# Swaps in a minibinder against a Cuniculiplasma HTH hxlR-type domain-containing protein

The target, an HTH hxlR-type domain-containing protein: MMMNTVNKNQEICPIVETIKVIGGKWELTIIRYLSDRPMRFNELLRNAHGISSRTLSRILKILMEKGLVKRELISLQPVVVLYSLTESGSEIRPVIDALRKWGEKYITSGENTIY

The starting binder: SKELIEELEDLHGDMAMFGHVAKERYEELKKAEKDTSMSKKEKENRINVIKGARESYIELYKIVKKRYEEVKKLLQ

Computed backbone of the complex, before any changes:
């Protein structure tokens, strides 16, 4: 029957597709920083210790393409460019909070964790 | 001054960001030109979108670079 072969949405797992976007080493960390406040590129680079500027650039590009992050040129003199979460990007915050709580309980086991 | 040094570093980071993305968009253009899975119209539309995006990053790079050079002179 055609049901299994026609509707691609039935073959797509939302969790798997989400992992393809935010499941890398840095993506959730970047989203978490931006959930706190808008940031300049170099603020993100300094906060995400060990990330290269090339990797951060690629992540921001992908997150903007997916509509989760926006870039704003807020001043021309001096030039200031900020990155922030879009409204849809901000909706991931409860997921980040759930991950933090689960991780505190089962991964770090009461250690003082800062994210 | 410390404020000018911080500004210079921030501008350098912005230039790196825009430069990296402009380069990635160029590589995307090369791939799109070779893609045989798209119709001619679909390919032309995709190429135009990538070109526009790349041009906007190049423009931002130039704006940031201009201020970067001004700050360098102030730090002499």
């Amino acid at each position: 029957m055609m049901m299994n072969t026609v509707n691609k949405n039935q073959e797509i797992c939302p969790i798997v597709e989400t992992i393809k976007v935010i499941g890398g080493k840095w993506e959730l960390t970047i989203i978490r920083y931006l959930s706190d406040r808008p940031m300049r590129f170099n603020e993100l680079l300094r906060n995400a210790h060990g990330i290269s500027s090339r990797t951060l650039s690629r992540i921001l590009k992908i997150l903007m393409e997916k509509g989760l992050v926006k870039r704003e040129l807020i001043s021309l003199q001096p030039v200031v460019v900020l990155y922030s979460l879009t409204e849809s990007g901000s909706e991931i915050r409860p997921v980040i909070d759930a991950l933090r709580k689960w991780g505190e309980k089962y991964i770090t086991s009461g250690e003082n964790t800062i994210y | 001054s410390k404020e000018l040094i911080e500004e210079l570093e921030d501008l350098h980071g912005d230039m790196a960001m825009f430069g990296h993305v402009a380069k990635e968009r160029y590589e995307e253009l090369k791939k799109a030109e070779k893609d045989t899975s798209m119709s001619k119209k679909e390919k032309e539309n995709r190429i135009n979108v990538i070109k526009g995006a790349r041009e906007s990053y190049i423009e931002l790079y130039k704006i940031v670079k201009k201020r970067y050079e001004e700050v360098k002179k102030l730090l002499q």

No binder here was made or tested; all structures and outcomes were computed.

## Trial 1: L11A

Leu11, in the binder's first helix, rested against target Val79. Consider L11A, which tended to leave predicted binding alone. Alanine made no lasting contact, while binder Asp14 reached target Val81, so the leucine seemed dispensable. The starting binder remained the parent sequence, the best design so far.

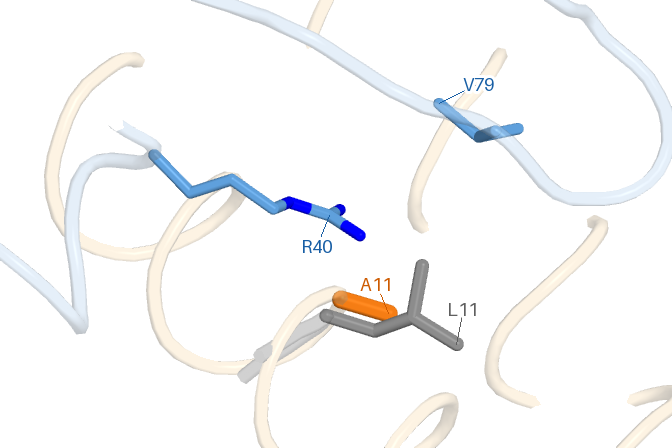
L11A is shown with target Arg40 and Val79, the old side chain gray, the new orange and the target's residues blue. Dashes in these pictures mark polar contacts in a single prediction; a bond that most other predictions lack is treated as absent in the text.

## Trial 2: L11A + R25A

L11A was paired with a swap at first-helix Arg25, which lay against target Lys61 and formed a salt bridge with Glu65. This pair was flagged as probably binding far more loosely than the parent sequence, and was dropped. Neither alanine held the target, and binder Glu24 lost its bridge to Lys61. Since L11A alone was neutral, losing the arginine probably did the damage.

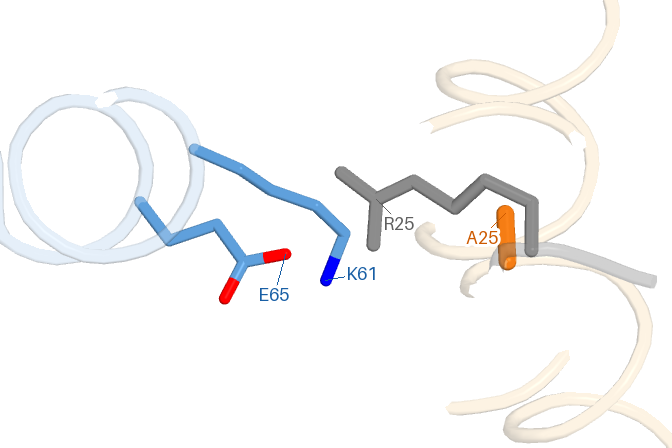
R25A is shown with target Lys61 and Glu65.

## Trial 3: Y57N

Tyr57, in the binder's second helix, leaned on target Arg71 and hydrogen-bonded to it. If Y57N went ahead, the prediction ran, the parent sequence would be outperformed. Asparagine kept the hydrogen bond, while binder Leu60 gained contact with target Leu73. A smaller polar group may have let the helices settle closer. The swap was carried forward.

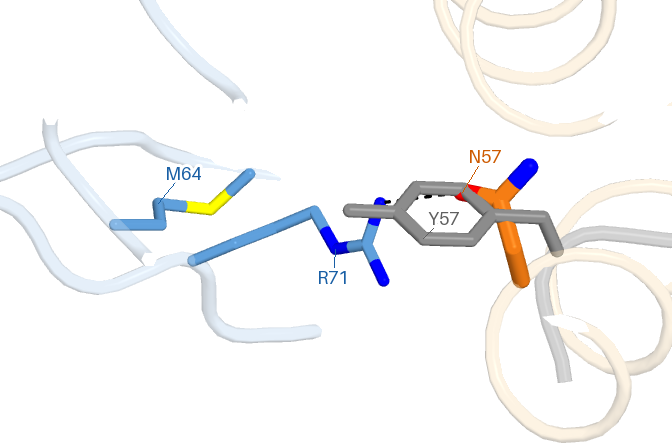
Y57N is shown with target Met64 and Arg71.

## Trial 4: D14Y

First-helix Asp14 formed a salt bridge with target Arg40. Predicted affinity following D14Y turned out far lower, and the swap was discarded. Tyrosine touched target Phe41, Val79 and Val81 and hydrogen-bonded to the Val81 backbone, but binder Met17 and Ile63 lost hydrophobic contacts. The ring may have propped the surfaces apart.

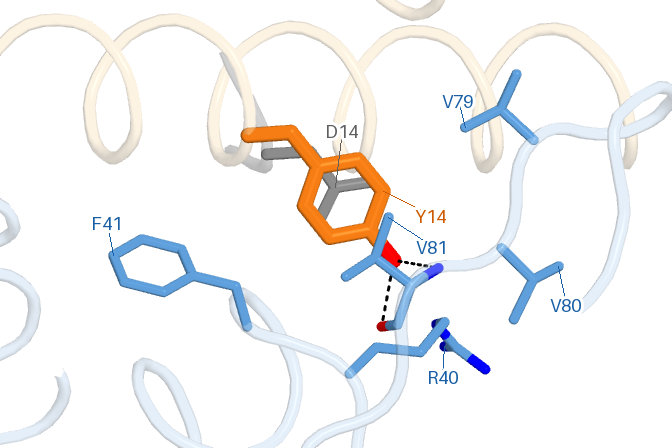
D14Y is shown with target Arg40, Phe41, Val79 and Val81.

## Trial 5: D10N + L11W

Binder Asp10 formed salt bridges with target Arg40 and Arg46, and Leu11 touched target Val79. Compared with the parent sequence, D10N + L11W produced tighter predicted binding, and both swaps were kept. Asparagine still touched Arg40, without the bridges. Tryptophan covered Val79 and hydrogen-bonded to its backbone, and binder Glu7 paired with Arg40. These gains may have outweighed the losses, though neither swap was isolated.

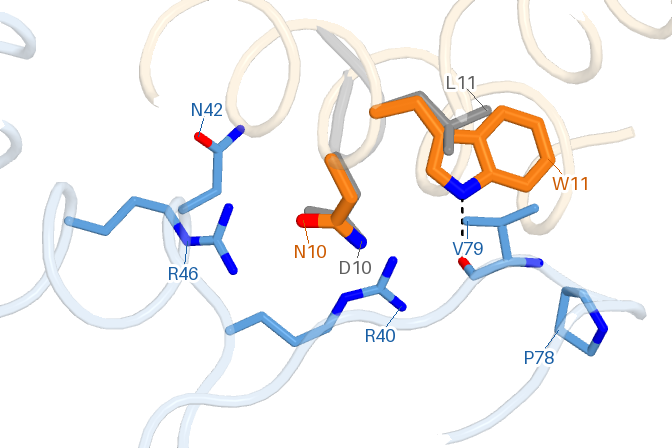
D10N + L11W is shown with target Arg40, Arg46 and Val79.

## Trial 6: D14E

Binder Asp14 now only grazed target Arg40, Phe41 and Val81. Consider D14E, which tended to worsen modelled binding and was dropped. Glutamate bridged to target Arg71 and hydrogen-bonded to Tyr83, but the binder shifted and its Trp11 lost the backbone bond. The longer side chain apparently found partners at the expense of the overall fit.

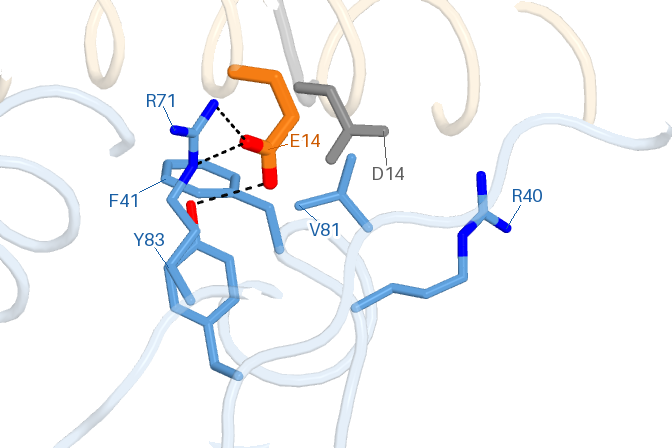
D14E is shown with target Arg71, Val81 and Tyr83.

## Trial 7: W11M + R25Y

Binder Trp11 held target Val79, while Arg25 bridged to target Glu65 beside the positive Lys61. W11M + R25Y was flagged as probably tighter than the parent sequence in the predictions, and was adopted. Methionine kept the Val79 contact, and binder Glu7 took over the backbone bond. Tyrosine lay against Lys61 and hydrogen-bonded to Glu65, plausibly preserving contact without charge repulsion. The credit could not be divided between the swaps.

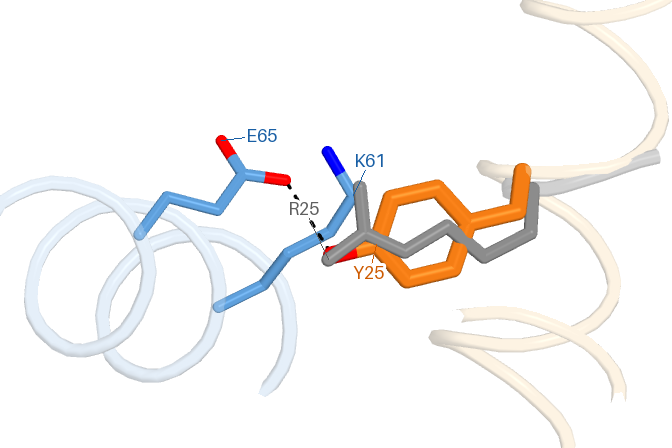
R25Y is shown with target Lys61 and Glu65.

## Trial 8: D14N + R67K

Binder Asp14 touched target Val81, and second-helix Arg67 touched target Gln77 and Val79. If D14N + R67K went ahead, the parent sequence was expected to be roughly matched, so it stayed. Asparagine retained Val81 and lysine retained Val79, suggesting that size mattered more than charge at position 14.

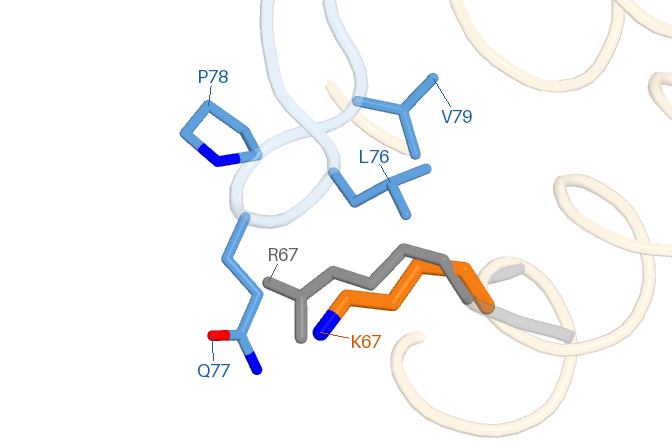
R67K is shown with target Gln77 and Val79.

## Trial 9: E7A + M17L

In the first helix, Glu7 contacted target Pro78 and the Val79 backbone, while Met17 nestled against target Phe41, Ser57 and Tyr83. Computed affinity following E7A + M17L turned out far lower, and both were dropped. Alanine lost its hold, whereas leucine kept methionine's partners. Branched leucine may have fitted less well, but the loss of Glu7 could also have contributed.

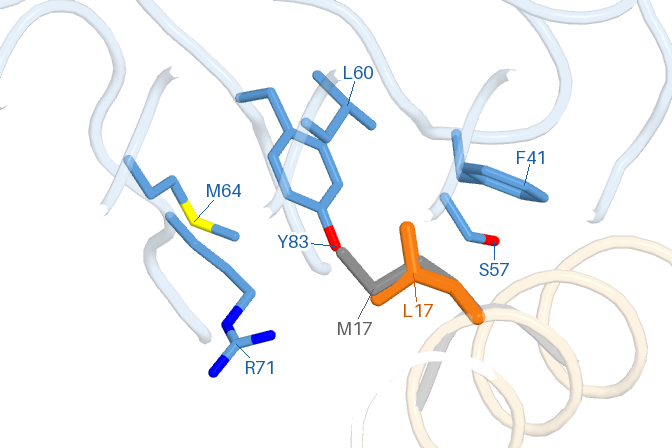
M17L is shown with target Phe41, Ser57 and Tyr83.

## Trial 10: E7Y

Binder Glu7 lay along the target loop carrying Pro78 and Val79. Compared with the parent sequence, E7Y produced about equivalent predicted binding and was not kept. Tyrosine preserved both the Pro78 contact and a hydrogen bond to the Val79 backbone, apparently serving the same purpose.

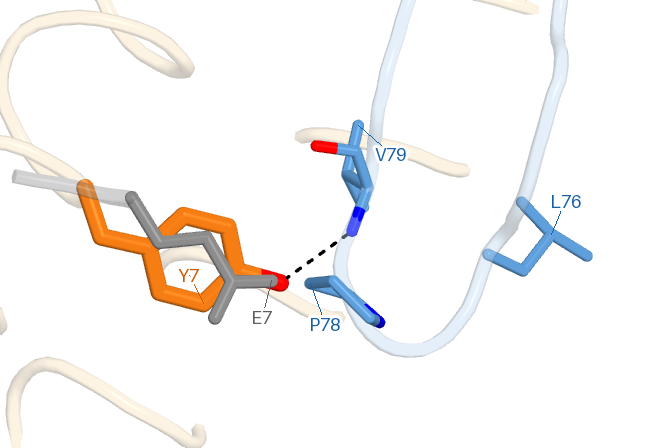
E7Y is shown with target Leu76, Pro78 and Val79.

## Trial 11: G13L + V21S

In the first helix, Gly13 skimmed target Phe41 and Asn42, and Val21 pressed against target Ser57 and Lys61. Consider G13L + V21S, which greatly worsened predicted binding and was discarded. Leucine touched Asn42, binder Glu9 lost its backbone hydrogen bond there, and serine scarcely reached Ser57. Crowding at 13, lost packing at 21, or both could have been responsible.

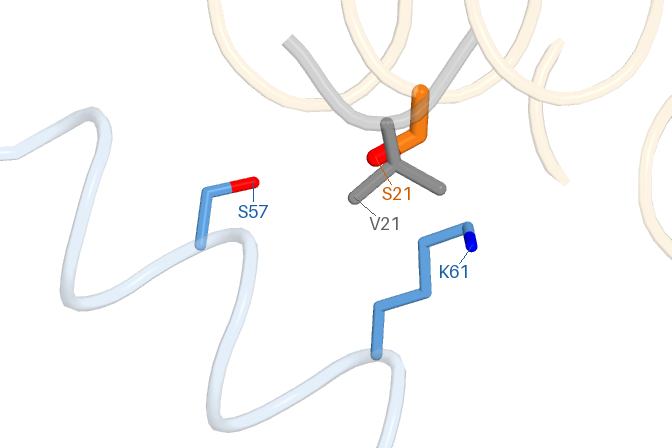
V21S is shown with target Ser57 and Lys61.

## Trial 12: M17H + Y25V

Binder Met17 met target Phe41, Ser57 and Tyr83, while Tyr25 spanned target Lys61 and Glu65. The predictions flagged M17H + Y25V as probably looser than the parent sequence, which stayed. Histidine hydrogen-bonded to Ser57 and Tyr83, but valine only brushed Lys61. The new bonds perhaps could not repay burying a polar ring and losing reach at 25.

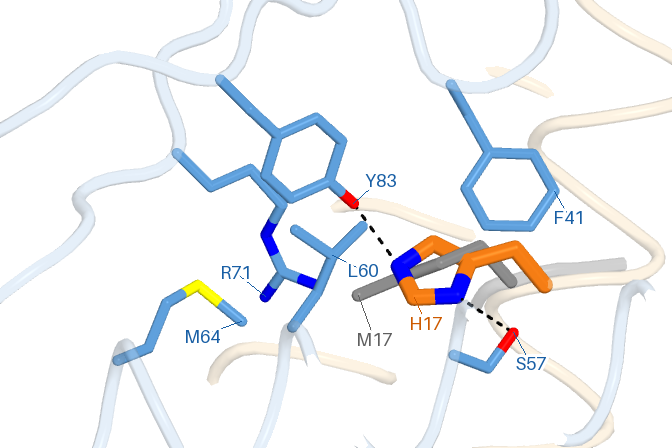
M17H is shown with target Phe41, Ser57 and Tyr83.

## Trial 13: E7D + A16G

Binder Glu7 held target Pro78 and Val79, and first-helix Ala16 grazed target Ser53 and Ser57. If E7D + A16G went ahead, predicted binding would roughly match that of the parent sequence, so neither was kept. Aspartate lost the backbone bond, and glycine hardly met Ser57. That bond therefore seemed optional, which pointed toward M17L as the larger problem in trial 9.

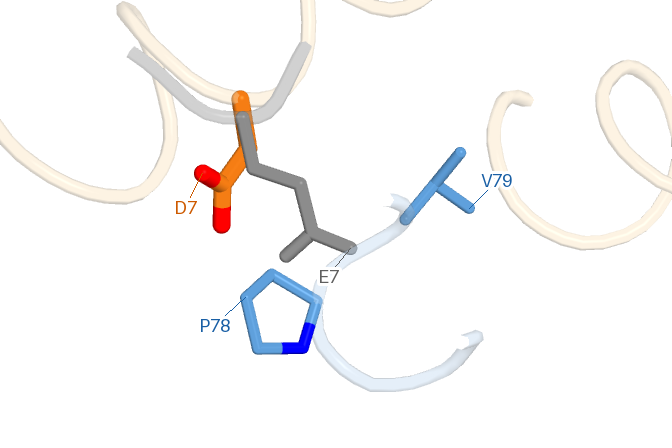
E7D is shown with target Pro78 and Val79.

## Trial 14: E9D + H12K

In the first helix, Glu9 hydrogen-bonded through its backbone to target Asn42, and His12 had no stable partner. Predicted affinity following E9D + H12K turned out essentially unchanged, and the parent sequence stayed. Aspartate added a side-chain bond to Asn42, while lysine remained free. The preserved backbone bond was perhaps what mattered.

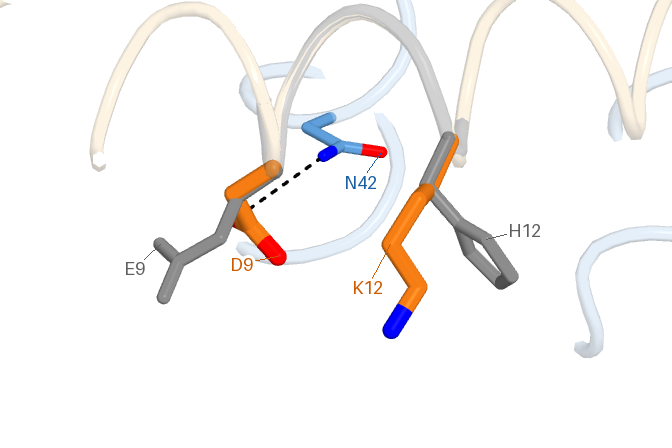
E9D + H12K is shown with target Asn42.

## Trial 15: E24F

First-helix Glu24 rested against target Arg58 and Lys61. Compared with the parent sequence, E24F produced similar modelled binding and was not adopted. Phenylalanine additionally reached target Arg54 and Ser57, but broader contact may merely have offset losing a negative charge among positive residues.

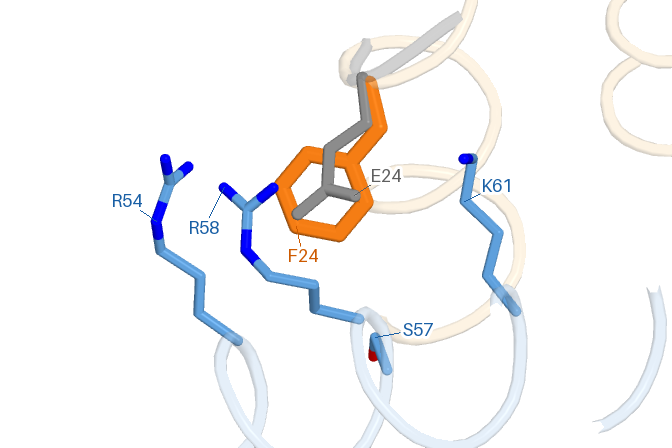
E24F is shown with target Arg54, Ser57, Arg58 and Lys61.

## Trial 16: G13Y + L60D

Binder Gly13 sat lightly against target Phe41 and Asn42, as second-helix Leu60 did against target Arg71 and Leu73. Consider G13Y + L60D, which sharply worsened predicted binding and was dropped. The binder moved, leaving tyrosine without a steady partner and aspartate hydrogen-bonded to Asn42. Bulk at 13 again seemed a likely cause, although the new charge could also have disturbed the fit.

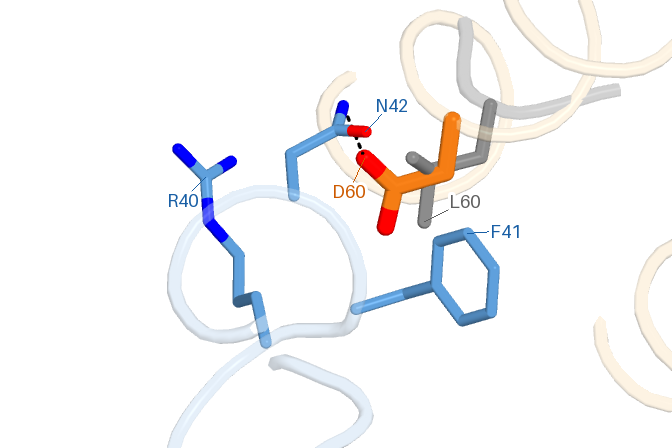
L60D is shown with target Arg40, Phe41 and Asn42, the old binder overlaid on the new pose.

## Trial 17: K23L + R67K

First-helix Lys23 made no lasting target contact, while binder Arg67 touched target Gln77 and Val79. K23L + R67K was flagged as probably indistinguishable in predicted binding from the parent sequence, which stayed. Leucine remained off the interface and lysine kept Val79, which likely explained the tolerance.

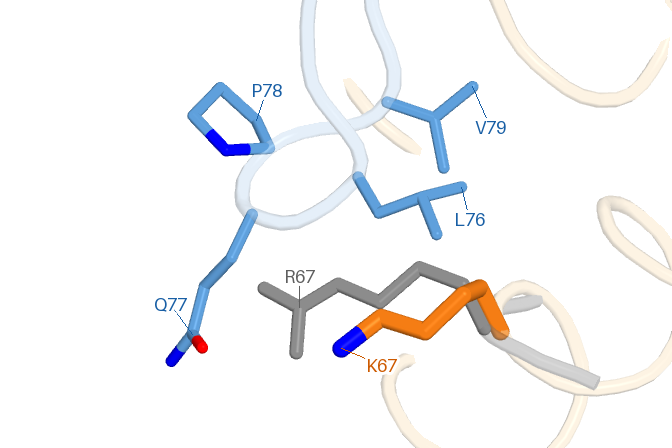
R67K is shown with target Leu76, Gln77, Pro78 and Val79.

## Trial 18: E24Q + E28W

Binder Glu24 touched target Arg58 and Lys61, and first-helix Glu28 bridged to Lys61 near the target's negative Glu65. If E24Q + E28W went ahead, the parent sequence was predicted to be the better binder, so it stayed. Glutamine kept its neighbours and tryptophan covered Lys61 and Glu65, but the salt bridge vanished, as did the bond from binder Tyr25 to Glu65. Since position 24 had tolerated losing its charge, E28W was the likelier cause.

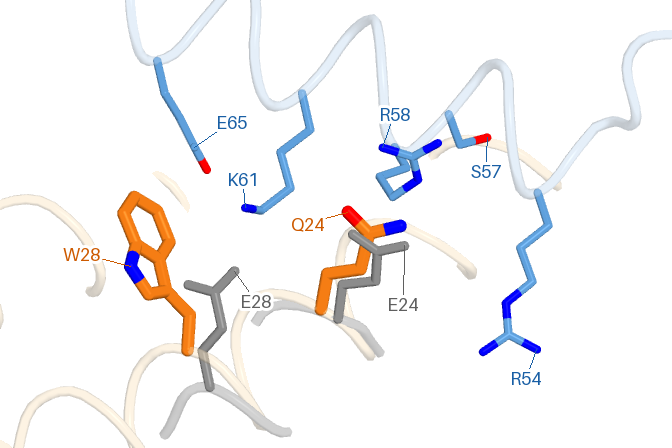
E24Q + E28W is shown with target Arg58, Lys61 and Glu65.

## Y57N + D10N + L11M + R25Y

The best design carried these four net swaps and was predicted to bind far better than the start, with a confidently modelled interface.

Its sequence: SKELIEELENMHGDMAMFGHVAKEYYEELKKAEKDTSMSKKEKENRINVIKGARESNIELYKIVKKRYEEVKKLLQ

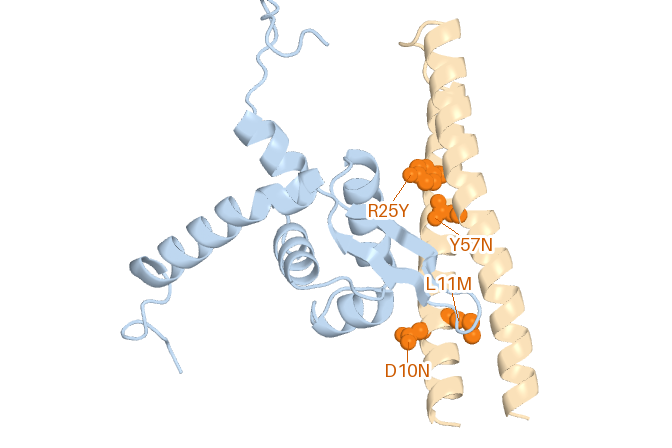
The final complex is shown with the target pale blue, the binder pale orange and the changed side chains as orange spheres.

## What the target wanted

The predictions favored an interface carried mainly by the binder's first helix: flexible, hydrophobic Met17 against target Phe41 and Tyr83, Phe18 against target Arg71 and Val81, and Val21 against target Ser57 and Lys61. They favored a long hydrogen-bonding side chain at binder position 25 to reach target Glu65, and an acid at 28 for target Lys61. Binder Asn10 and Met11 suited target Arg40 and Val79, while compact, polar Asn57 on the second helix suited target Arg71.

The predictions disfavored side chains longer than aspartate or asparagine at binder position 14. On the less certain evidence of paired swaps, they also disfavored bulk at 13 or 28, leucine or histidine at 17, serine at 21, short side chains at 25 and an acid at 60.